# Side-chain chemistry at an antibody interface with ThiS

This site on the Sulfobacillus thiamine biosynthesis protein ThiS poses a mixed chemical problem: hydrophobic strand residues lie among charged side chains and beside a glycine-rich tail that offers mostly backbone. The binder is an antibody Fv.

Target: MVITINGESSTIEHGMTVSGLLNSLGVTHQAVAVMVEGAIVSREQFGHVTLQPGQSVEIIRFVGGGY

Starting design: VH: QVQLVQSGAEVKKPGSSVKVSCKASGGSISKALVSWVRQAPGQGLEWMGWILPAYGKTNYAQKFQGRVIITADESSNTAYMELNSLKSEDTAVYYCAKEDITGDIRDSGGSHDGSLIWGQGTMVTVSS VL: DIVLTQTPLSLPVSLGDQASISCRSSQSPLESDAGAVFHWYLQKPGQSPKLLIYKVSNRASGVPDRFSGSGSGTDFTLKISRVEAEDLGVYFCSQHFILEWQTFGAGTKLELK

This is the structural model for those sequences.
Amino acid sequence: MVITINGESSTIEHGMTVSGLLNSLGVTHQAVAVMVEGAIVSREQFGHVTLQPGQSVEIIRFVGGGY
Amino acid sequence: QVQLVQSGAEVKKPGSSVKVSCKASGGSISKALVSWVRQAPGQGLEWMGWILPAYGKTNYAQKFQGRVIITADESSNTAYMELNSLKSEDTAVYYCAKEDITGDIRDSGGSHDGSLIWGQGTMVTVSS
Amino acid sequence: DIVLTQTPLSLPVSLGDQASISCRSSQSPLESDAGAVFHWYLQKPGQSPKLLIYKVSNRASGVPDRFSGSGSGTDFTLKISRVEAEDLGVYFCSQHFILEWQTFGAGTKLELK
């Protein structure tokens, strides 16, 4: 299925969670914030929120890991 | 060298409003999270909220919801915090703080220490 | 709501002493999949707060190695191996759920006897 990640189209496996997406990209979960369709996904929900076709995902990395 | 310079001290009457500015130099607020924290005299630190200017997103602590407005003007590289319906217990030093963000997620080896920069603080005194 | 309890609130020392400051969280930052983060800040007299230790045990840039942080569960500790005059001030612990909320301890004043 196709989603948009930081403004660029990407093909991902069906049923992938936010956590699964971050793992496939090699992204450290603690260093980022994630928005799906403009809504912030709480870190407790990374393993539970499933991505849907055509969704826009923003991944924001905190350069110092978040303070 | 990044610096945050805040507007000068203010004395306000109860029921009025204050708007504190926080101008960044040497770095952009567009690539940042800007947070506001206050400190009442002799007290600890209290988080008020943040803005992500590049994403048009804000979040406020529940205590301040409905009274605080955090904005940014990217063209002047300045963030603002407005606090309405002031009470004497709002007497405090108000700080802005800035942390760098990026959308570059593909650099798996690009981790490095970011900086957290604080403004000098703005004293707001609310007295009748 | 999460409460951070710092002890002691005042810590009188002589220069060269070892100092130890404790912070207890009402809810462990390390038990969440979201990974709340735990930090220490130092506020010197007349200055804004500055980051000292981030993510429990990592020294911020320019922080001397006499500062160390540790902790697990709900209990976190900041240690200074040999107190110097520039270390005097108020130390705050902080627990931060990034883009959600942040809380601070009440502070520990490190001061000369």

All structures and binding outcomes here are computed, and none comes from an assay. Binder residues are marked HC (heavy chain) or LC (light chain), and unmarked residues belong to ThiS. Numbering is sequential along each chain.

## The last strand and tail

Mutant 1 gives the starting design HC p.Asp104Leu and LC p.Tyr54Phe. The aspartate's backbone hydrogen-bonds to Arg61, and the tyrosine packs against Tyr67. Predicted binding is about the same, so the start remains the running best. In a shifted pose, LC Phe54 has no lasting contact, while HC Leu104 keeps the backbone bond, which needs no particular side chain.

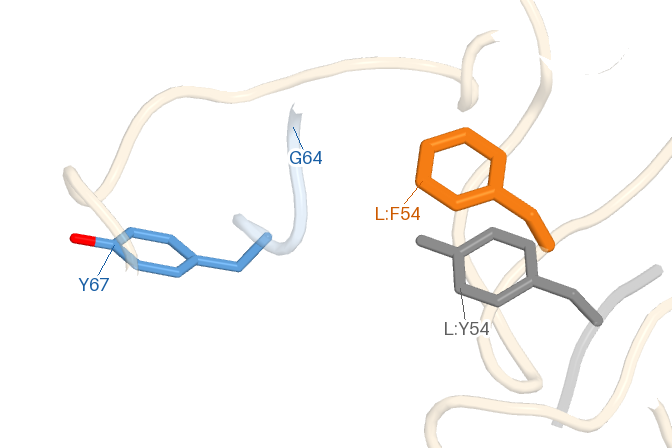
LC p.Tyr54Phe near Gly64 and Tyr67, with the old side chain gray, the new one orange and target residues blue. Dashes in these pictures mark polar contacts in a single prediction; the description keeps to bonds found in a majority of the models.

Mutant 2 combines HC p.Asp104Tyr, again at the Arg61 contact, with LC p.Leu99Trp, where leucine rests on Ala33 and Phe62. The pair is predicted to reduce affinity. HC Tyr104 reaches Val27 and Ile59, and LC Trp99 spreads over Val32, Ala33 and Ile60 through Phe62. HC Ile105 loses Ile59, so the added bulk may displace existing packing.

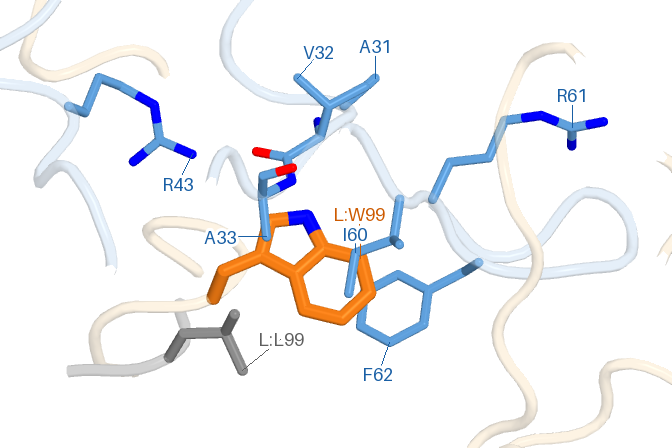
LC p.Leu99Trp with Ala31 to Ala33, Arg43 and Ile60 to Phe62.

Mutant 3 carries HC p.Leu116Tyr and LC p.Phe97Leu. The old leucine lies against Tyr67, and the phenylalanine has no stable contact. The computed binding verdict is favorable, making this the running best. HC Tyr116 makes no persistent contact, but LC Leu97 packs against Arg43, while LC Asp33 gains Thr28 and LC Val37 gains Gln30. The light chain may seat better, though neither swap is isolated.

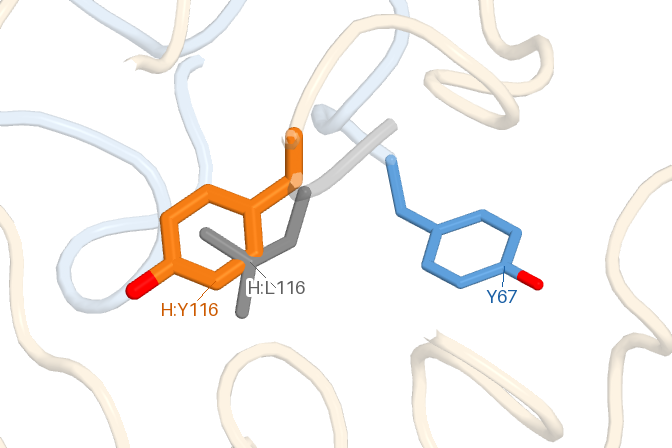
HC p.Leu116Tyr near Tyr67.

Mutant 4 introduces HC p.Trp50Met and HC p.Asp100Tyr. The tryptophan covers Ile40, and the aspartate packs on Val63 and pairs with its backbone. These swaps are expected to weaken binding greatly. HC Tyr100 preserves the Val63 contacts, but HC Met50 leaves Ile40 and the pose moves. A flexible methionine may be a poor substitute for the broad indole ring.

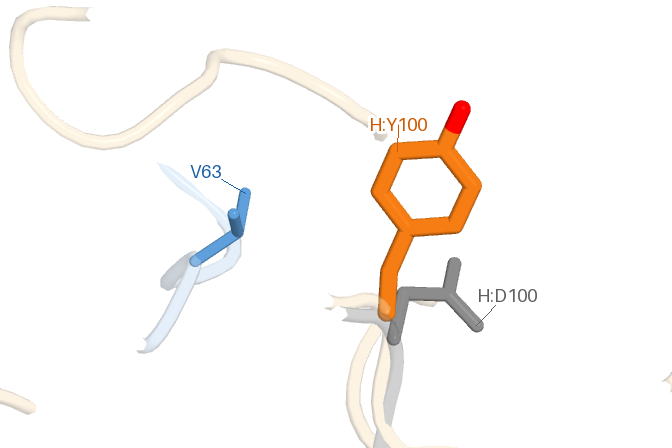
HC p.Asp100Tyr beside Val63.

Mutant 5 makes HC p.Asp107Phe and HC p.Gly109Asn, at positions without a steady target contact. Modelled binding is weaker. HC Phe107 only grazes Arg61, HC Asn109 finds no partner, and the light chain's Thr28 and Gln30 contacts disappear. An aromatic ring left largely unburied probably offers little in return.

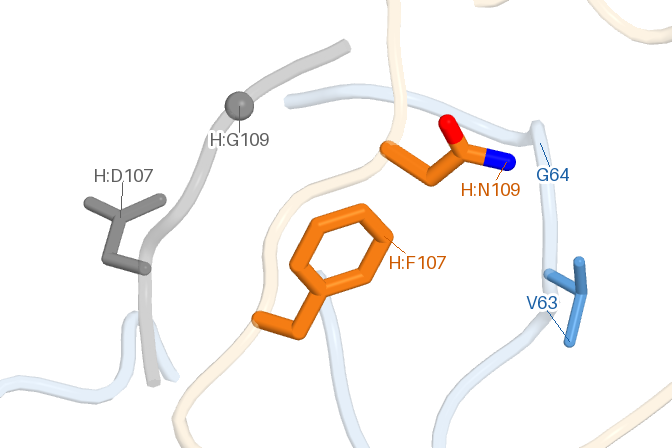
HC p.Asp107Phe and p.Gly109Asn near Val63 and Gly64, with the old binder overlaid on the new pose.

## The light-chain side and Arg43

Mutant 6 pairs LC p.Asp33Glu with LC p.Leu99Met. The aspartate contacts Thr28 and Gln30, and the leucine now contacts Ala33, Ile40 and Ile60. The prediction classes this pair as affinity-reducing. The pose shifts, LC Glu33 merely brushes His29, Gln30 and Arg43, and LC Met99 trades Ile60 for Phe62. Both swaps preserve chemical character, suggesting that length and shape matter.

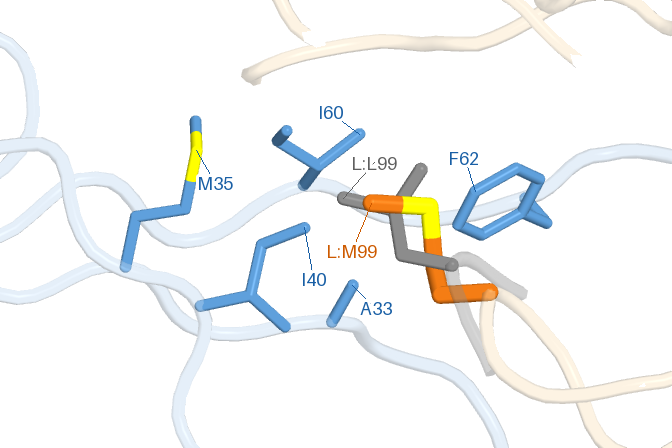
LC p.Leu99Met among Ala33, Met35, Ile40, Ile60 and Phe62.

Mutant 7 repeats HC p.Asp100Tyr at the Val63 contact and adds LC p.Leu97Glu, replacing a leucine that lies against Arg43. The predicted effect on binding is unfavorable. HC Tyr100 again holds Val63, but LC Glu97 does not engage Arg43, which forms a salt bridge with LC Glu31 instead. That bridge apparently fails to offset lost packing on Arg43, Thr28 and Gln30.

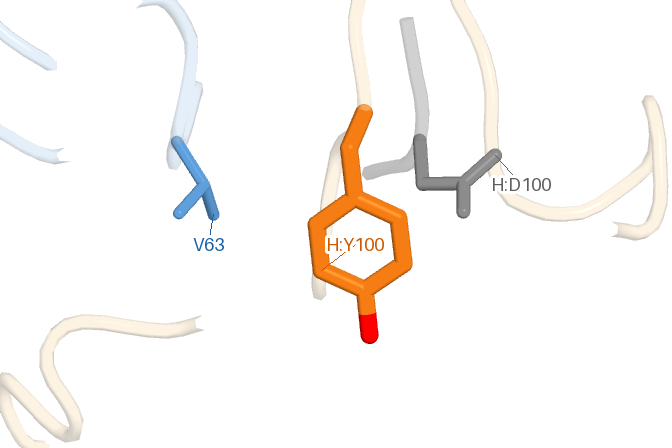
HC p.Asp100Tyr with Val63.

Mutant 8 carries HC p.Arg106Gln, HC p.Ser111Gln and LC p.Glu100Trp. The arginine skims Arg61 and the serine skims Gly64. The glutamate packs on Ser42 and Arg43, with both a salt bridge and a hydrogen bond to the latter. There is reason to expect weaker binding. HC Gln106 bonds to the Leu25 backbone, HC Gln111 brushes Tyr67, and LC Trp100 covers Ile40 and Ser42. LC residues 97, 98 and 100 all lose Arg43 contacts, a plausible cause, since tryptophan cannot pair with its charge.

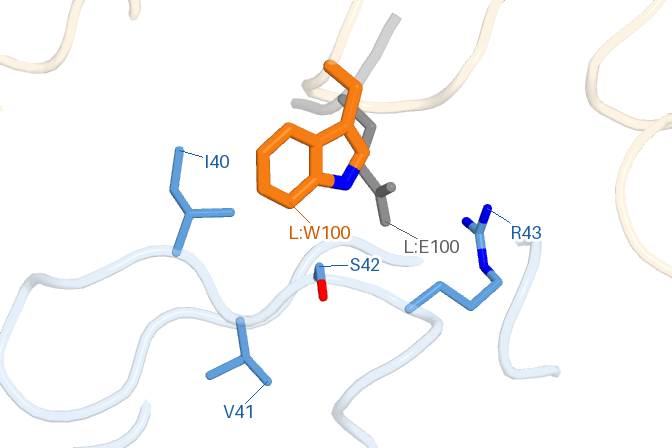
LC p.Glu100Trp beside Ile40, Val41, Ser42 and Arg43.

Mutant 9 combines LC p.Ala34Ser, at a faint Gln30 contact, with LC p.Leu97Phe, a reversion at the Arg43 contact. Computed binding is weaker. LC Ser34 has no steady partner, while LC Phe97 reaches Gln30 and Arg43. LC Asp33 and LC Val37 lose the contacts gained in mutant 3, and HC Trp50 loses Ile40, hinting that the ring seats the binder less well than leucine.

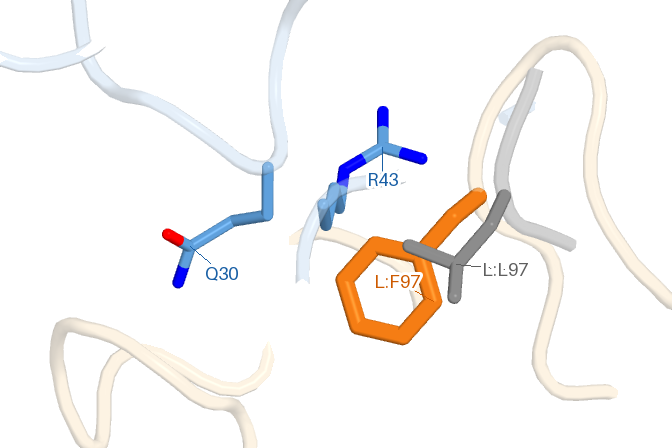
LC p.Leu97Phe with Gln30 and Arg43.

Mutant 10 makes HC p.Gly109Asp, HC p.Ser115Thr and LC p.Ile98Ser. The glycine has no steady contact, and the serine grazes Val63. The isoleucine spans Val32, Ala33 and Ile60 through Phe62, and its backbone bonds to Arg43. The set is predicted to lower affinity. HC Asp109 stays unengaged, HC Thr115 skims Gly64 and Gly65, and LC Ser98 retains only Phe62. Serine is probably too small and polar for this patch.

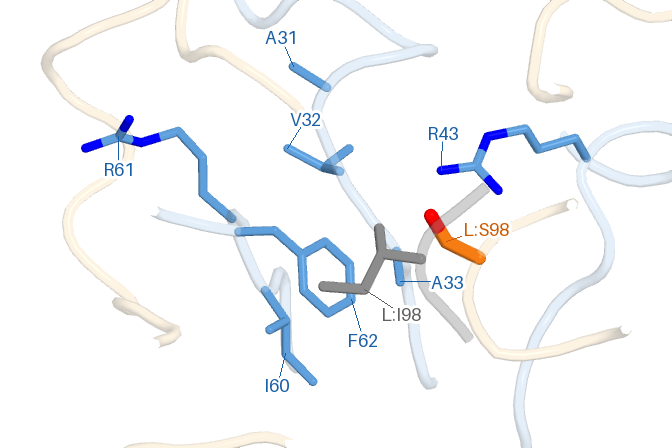
LC p.Ile98Ser with Ala31 to Ala33, Arg43 and Ile60 to Phe62.

## CDR-H3 and the sheet face

Mutant 11 joins HC p.Asp107Leu and HC p.Gly109Pro, both at unengaged positions, with LC p.Leu30Lys, where leucine brushes Gln30. The computed verdict is roughly neutral, so mutant 3 remains the running best. In a shifted pose, the HC Leu107 backbone bonds to Arg61, HC Pro109 meets Ala31, and LC Lys30 has no partner. Lost packing on Val27 and Thr28 may cancel these gains.

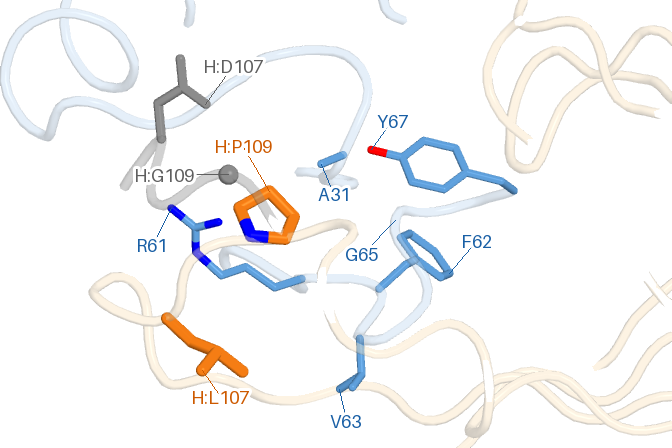
HC p.Gly109Pro and p.Asp107Leu near Ala31, Arg61 to Val63, Gly65 and Tyr67, with the old binder overlaid on the new pose.

Mutant 12 carries HC p.Asp100Glu, HC p.Gly103Arg and LC p.His96Glu. The aspartate holds Val63, the glycine backbone bonds to Asn6, and the histidine packs on Phe62. These swaps are expected to strengthen binding, and this becomes the running best. The pose shifts, HC Glu100 pairs with the backbones of Val63 and Gly64, and LC Glu96 has no stable contact. HC Arg103 adds packing and hydrogen bonding at Asn6 and a salt bridge to Glu58. Its reach and charge plausibly help, although the three swaps arrive together.

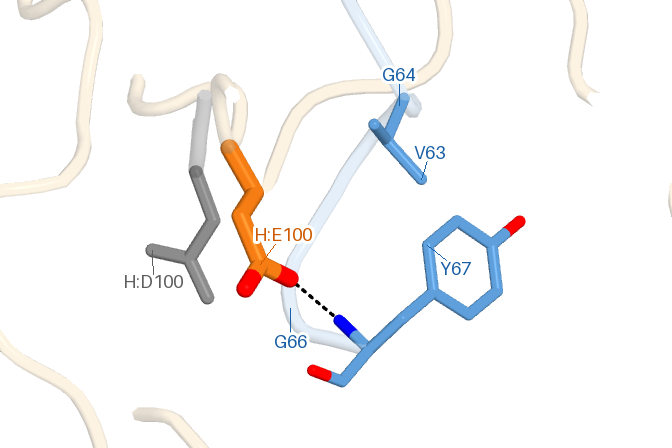
HC p.Asp100Glu with Val63, Gly64, Gly66 and Tyr67.

Mutant 13 introduces HC p.Leu52Val, HC p.Tyr116Trp and LC p.Leu99Gln. HC Leu52 now rests on Ile60, the tyrosine grazes Gly65, and LC Leu99 contacts Ala33 and Phe62. Predicted binding is much weaker. No reliable pose emerges, so contacts cannot explain the result. Shortening one hydrophobic side chain and making another polar could undermine packing on the sheet.

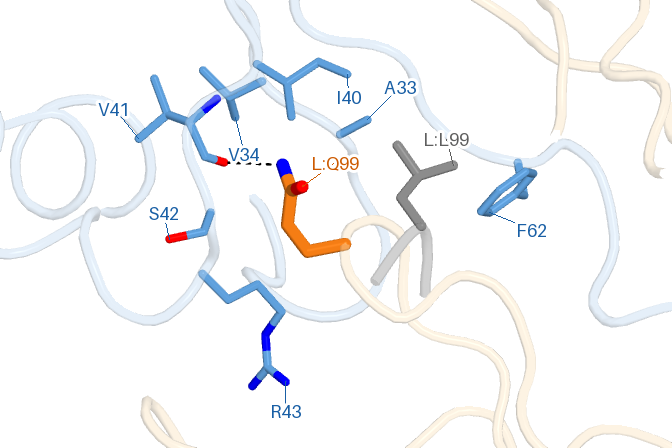
LC p.Leu99Gln near Ala33, Val34, Ile40 to Arg43 and Phe62.

Mutant 14 pairs HC p.Ile101Phe with HC p.Gly110Pro. The isoleucine packs on Phe62, and the glycine lightly touches Arg61. The pair is modelled as affinity-enhancing and becomes the running best. HC Phe101 covers both Ile60 and Phe62, and the HC Pro110 backbone bonds to Arg61 as HC Asp104 releases it. The ring may fill the surface better while proline stiffens the loop.

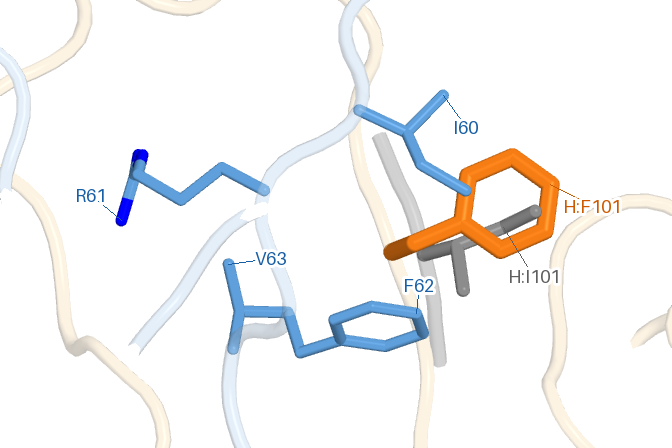
HC p.Ile101Phe with Ile60, Arg61, Phe62 and Val63.

Mutant 15 applies HC p.Phe101Ile, HC p.Arg103Gly and HC p.Pro110Gly, reverting the residues that contact Ile60 and Phe62, Asn6 and Glu58, and Arg61, respectively. The predicted verdict is strongly unfavorable. HC Ile101 still reaches Ile60 and Phe62, but HC Gly110 disengages and HC Gly103 keeps only its backbone bond to Asn6. Glu58 loses both the salt bridge and a hydrogen bond from HC Tyr55. This mutant differs from mutant 12 only at HC position 103, so the large drop suggests a real role for the arginine.

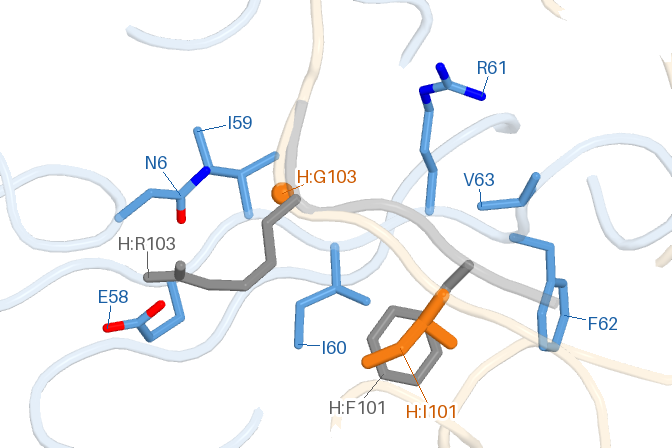
HC p.Arg103Gly and p.Phe101Ile with Asn6 and Glu58 through Val63.

## What the interface favors

The best design overall is mutant 14, which also carries the swaps of mutants 3 and 12. It is predicted to bind far better than the start, with a confidently modelled interface.

Best design: VH: QVQLVQSGAEVKKPGSSVKVSCKASGGSISKALVSWVRQAPGQGLEWMGWILPAYGKTNYAQKFQGRVIITADESSNTAYMELNSLKSEDTAVYYCAKEEFTRDIRDSGPSHDGSYIWGQGTMVTVSS VL: DIVLTQTPLSLPVSLGDQASISCRSSQSPLESDAGAVFHWYLQKPGQSPKLLIYKVSNRASGVPDRFSGSGSGTDFTLKISRVEAEDLGVYFCSQELILEWQTFGAGTKLELK

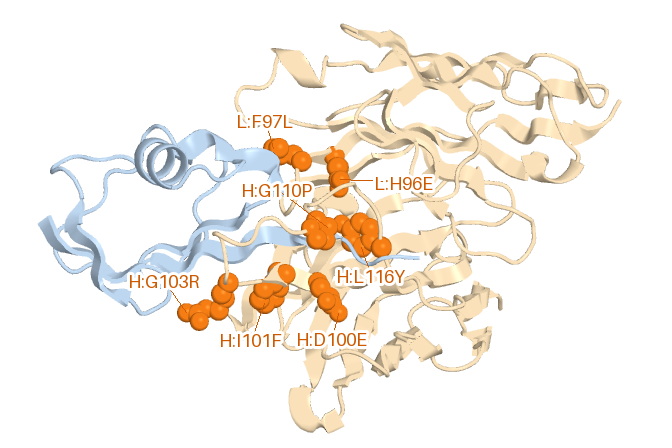
The final complex, with ThiS pale blue, the binder pale orange and side chains that differ from the start as orange spheres.

The predictions favor hydrophobic cover for Ile60 and Phe62 from HC Leu52 and HC Phe101, with LC Ile98 and LC Leu99 also on Phe62 and HC Trp50 over Ile40. They favor a long cation at HC 103 for Asn6 and Glu58, and a leucine at LC 97 with a glutamate at LC 100 around Arg43. CDR-H3 holds Arg61 through Gly65 largely by backbone hydrogen bonds, with HC Glu100, HC Thr102 and HC Pro110 among the contributors.

Because the swaps come in groups, individual attributions remain inferences. The predictions argue against small or polar replacements in the hydrophobic patch, against removing the charged partners of Glu58 and Arg43, and against adding aromatic bulk that displaces neighbors or stays unburied.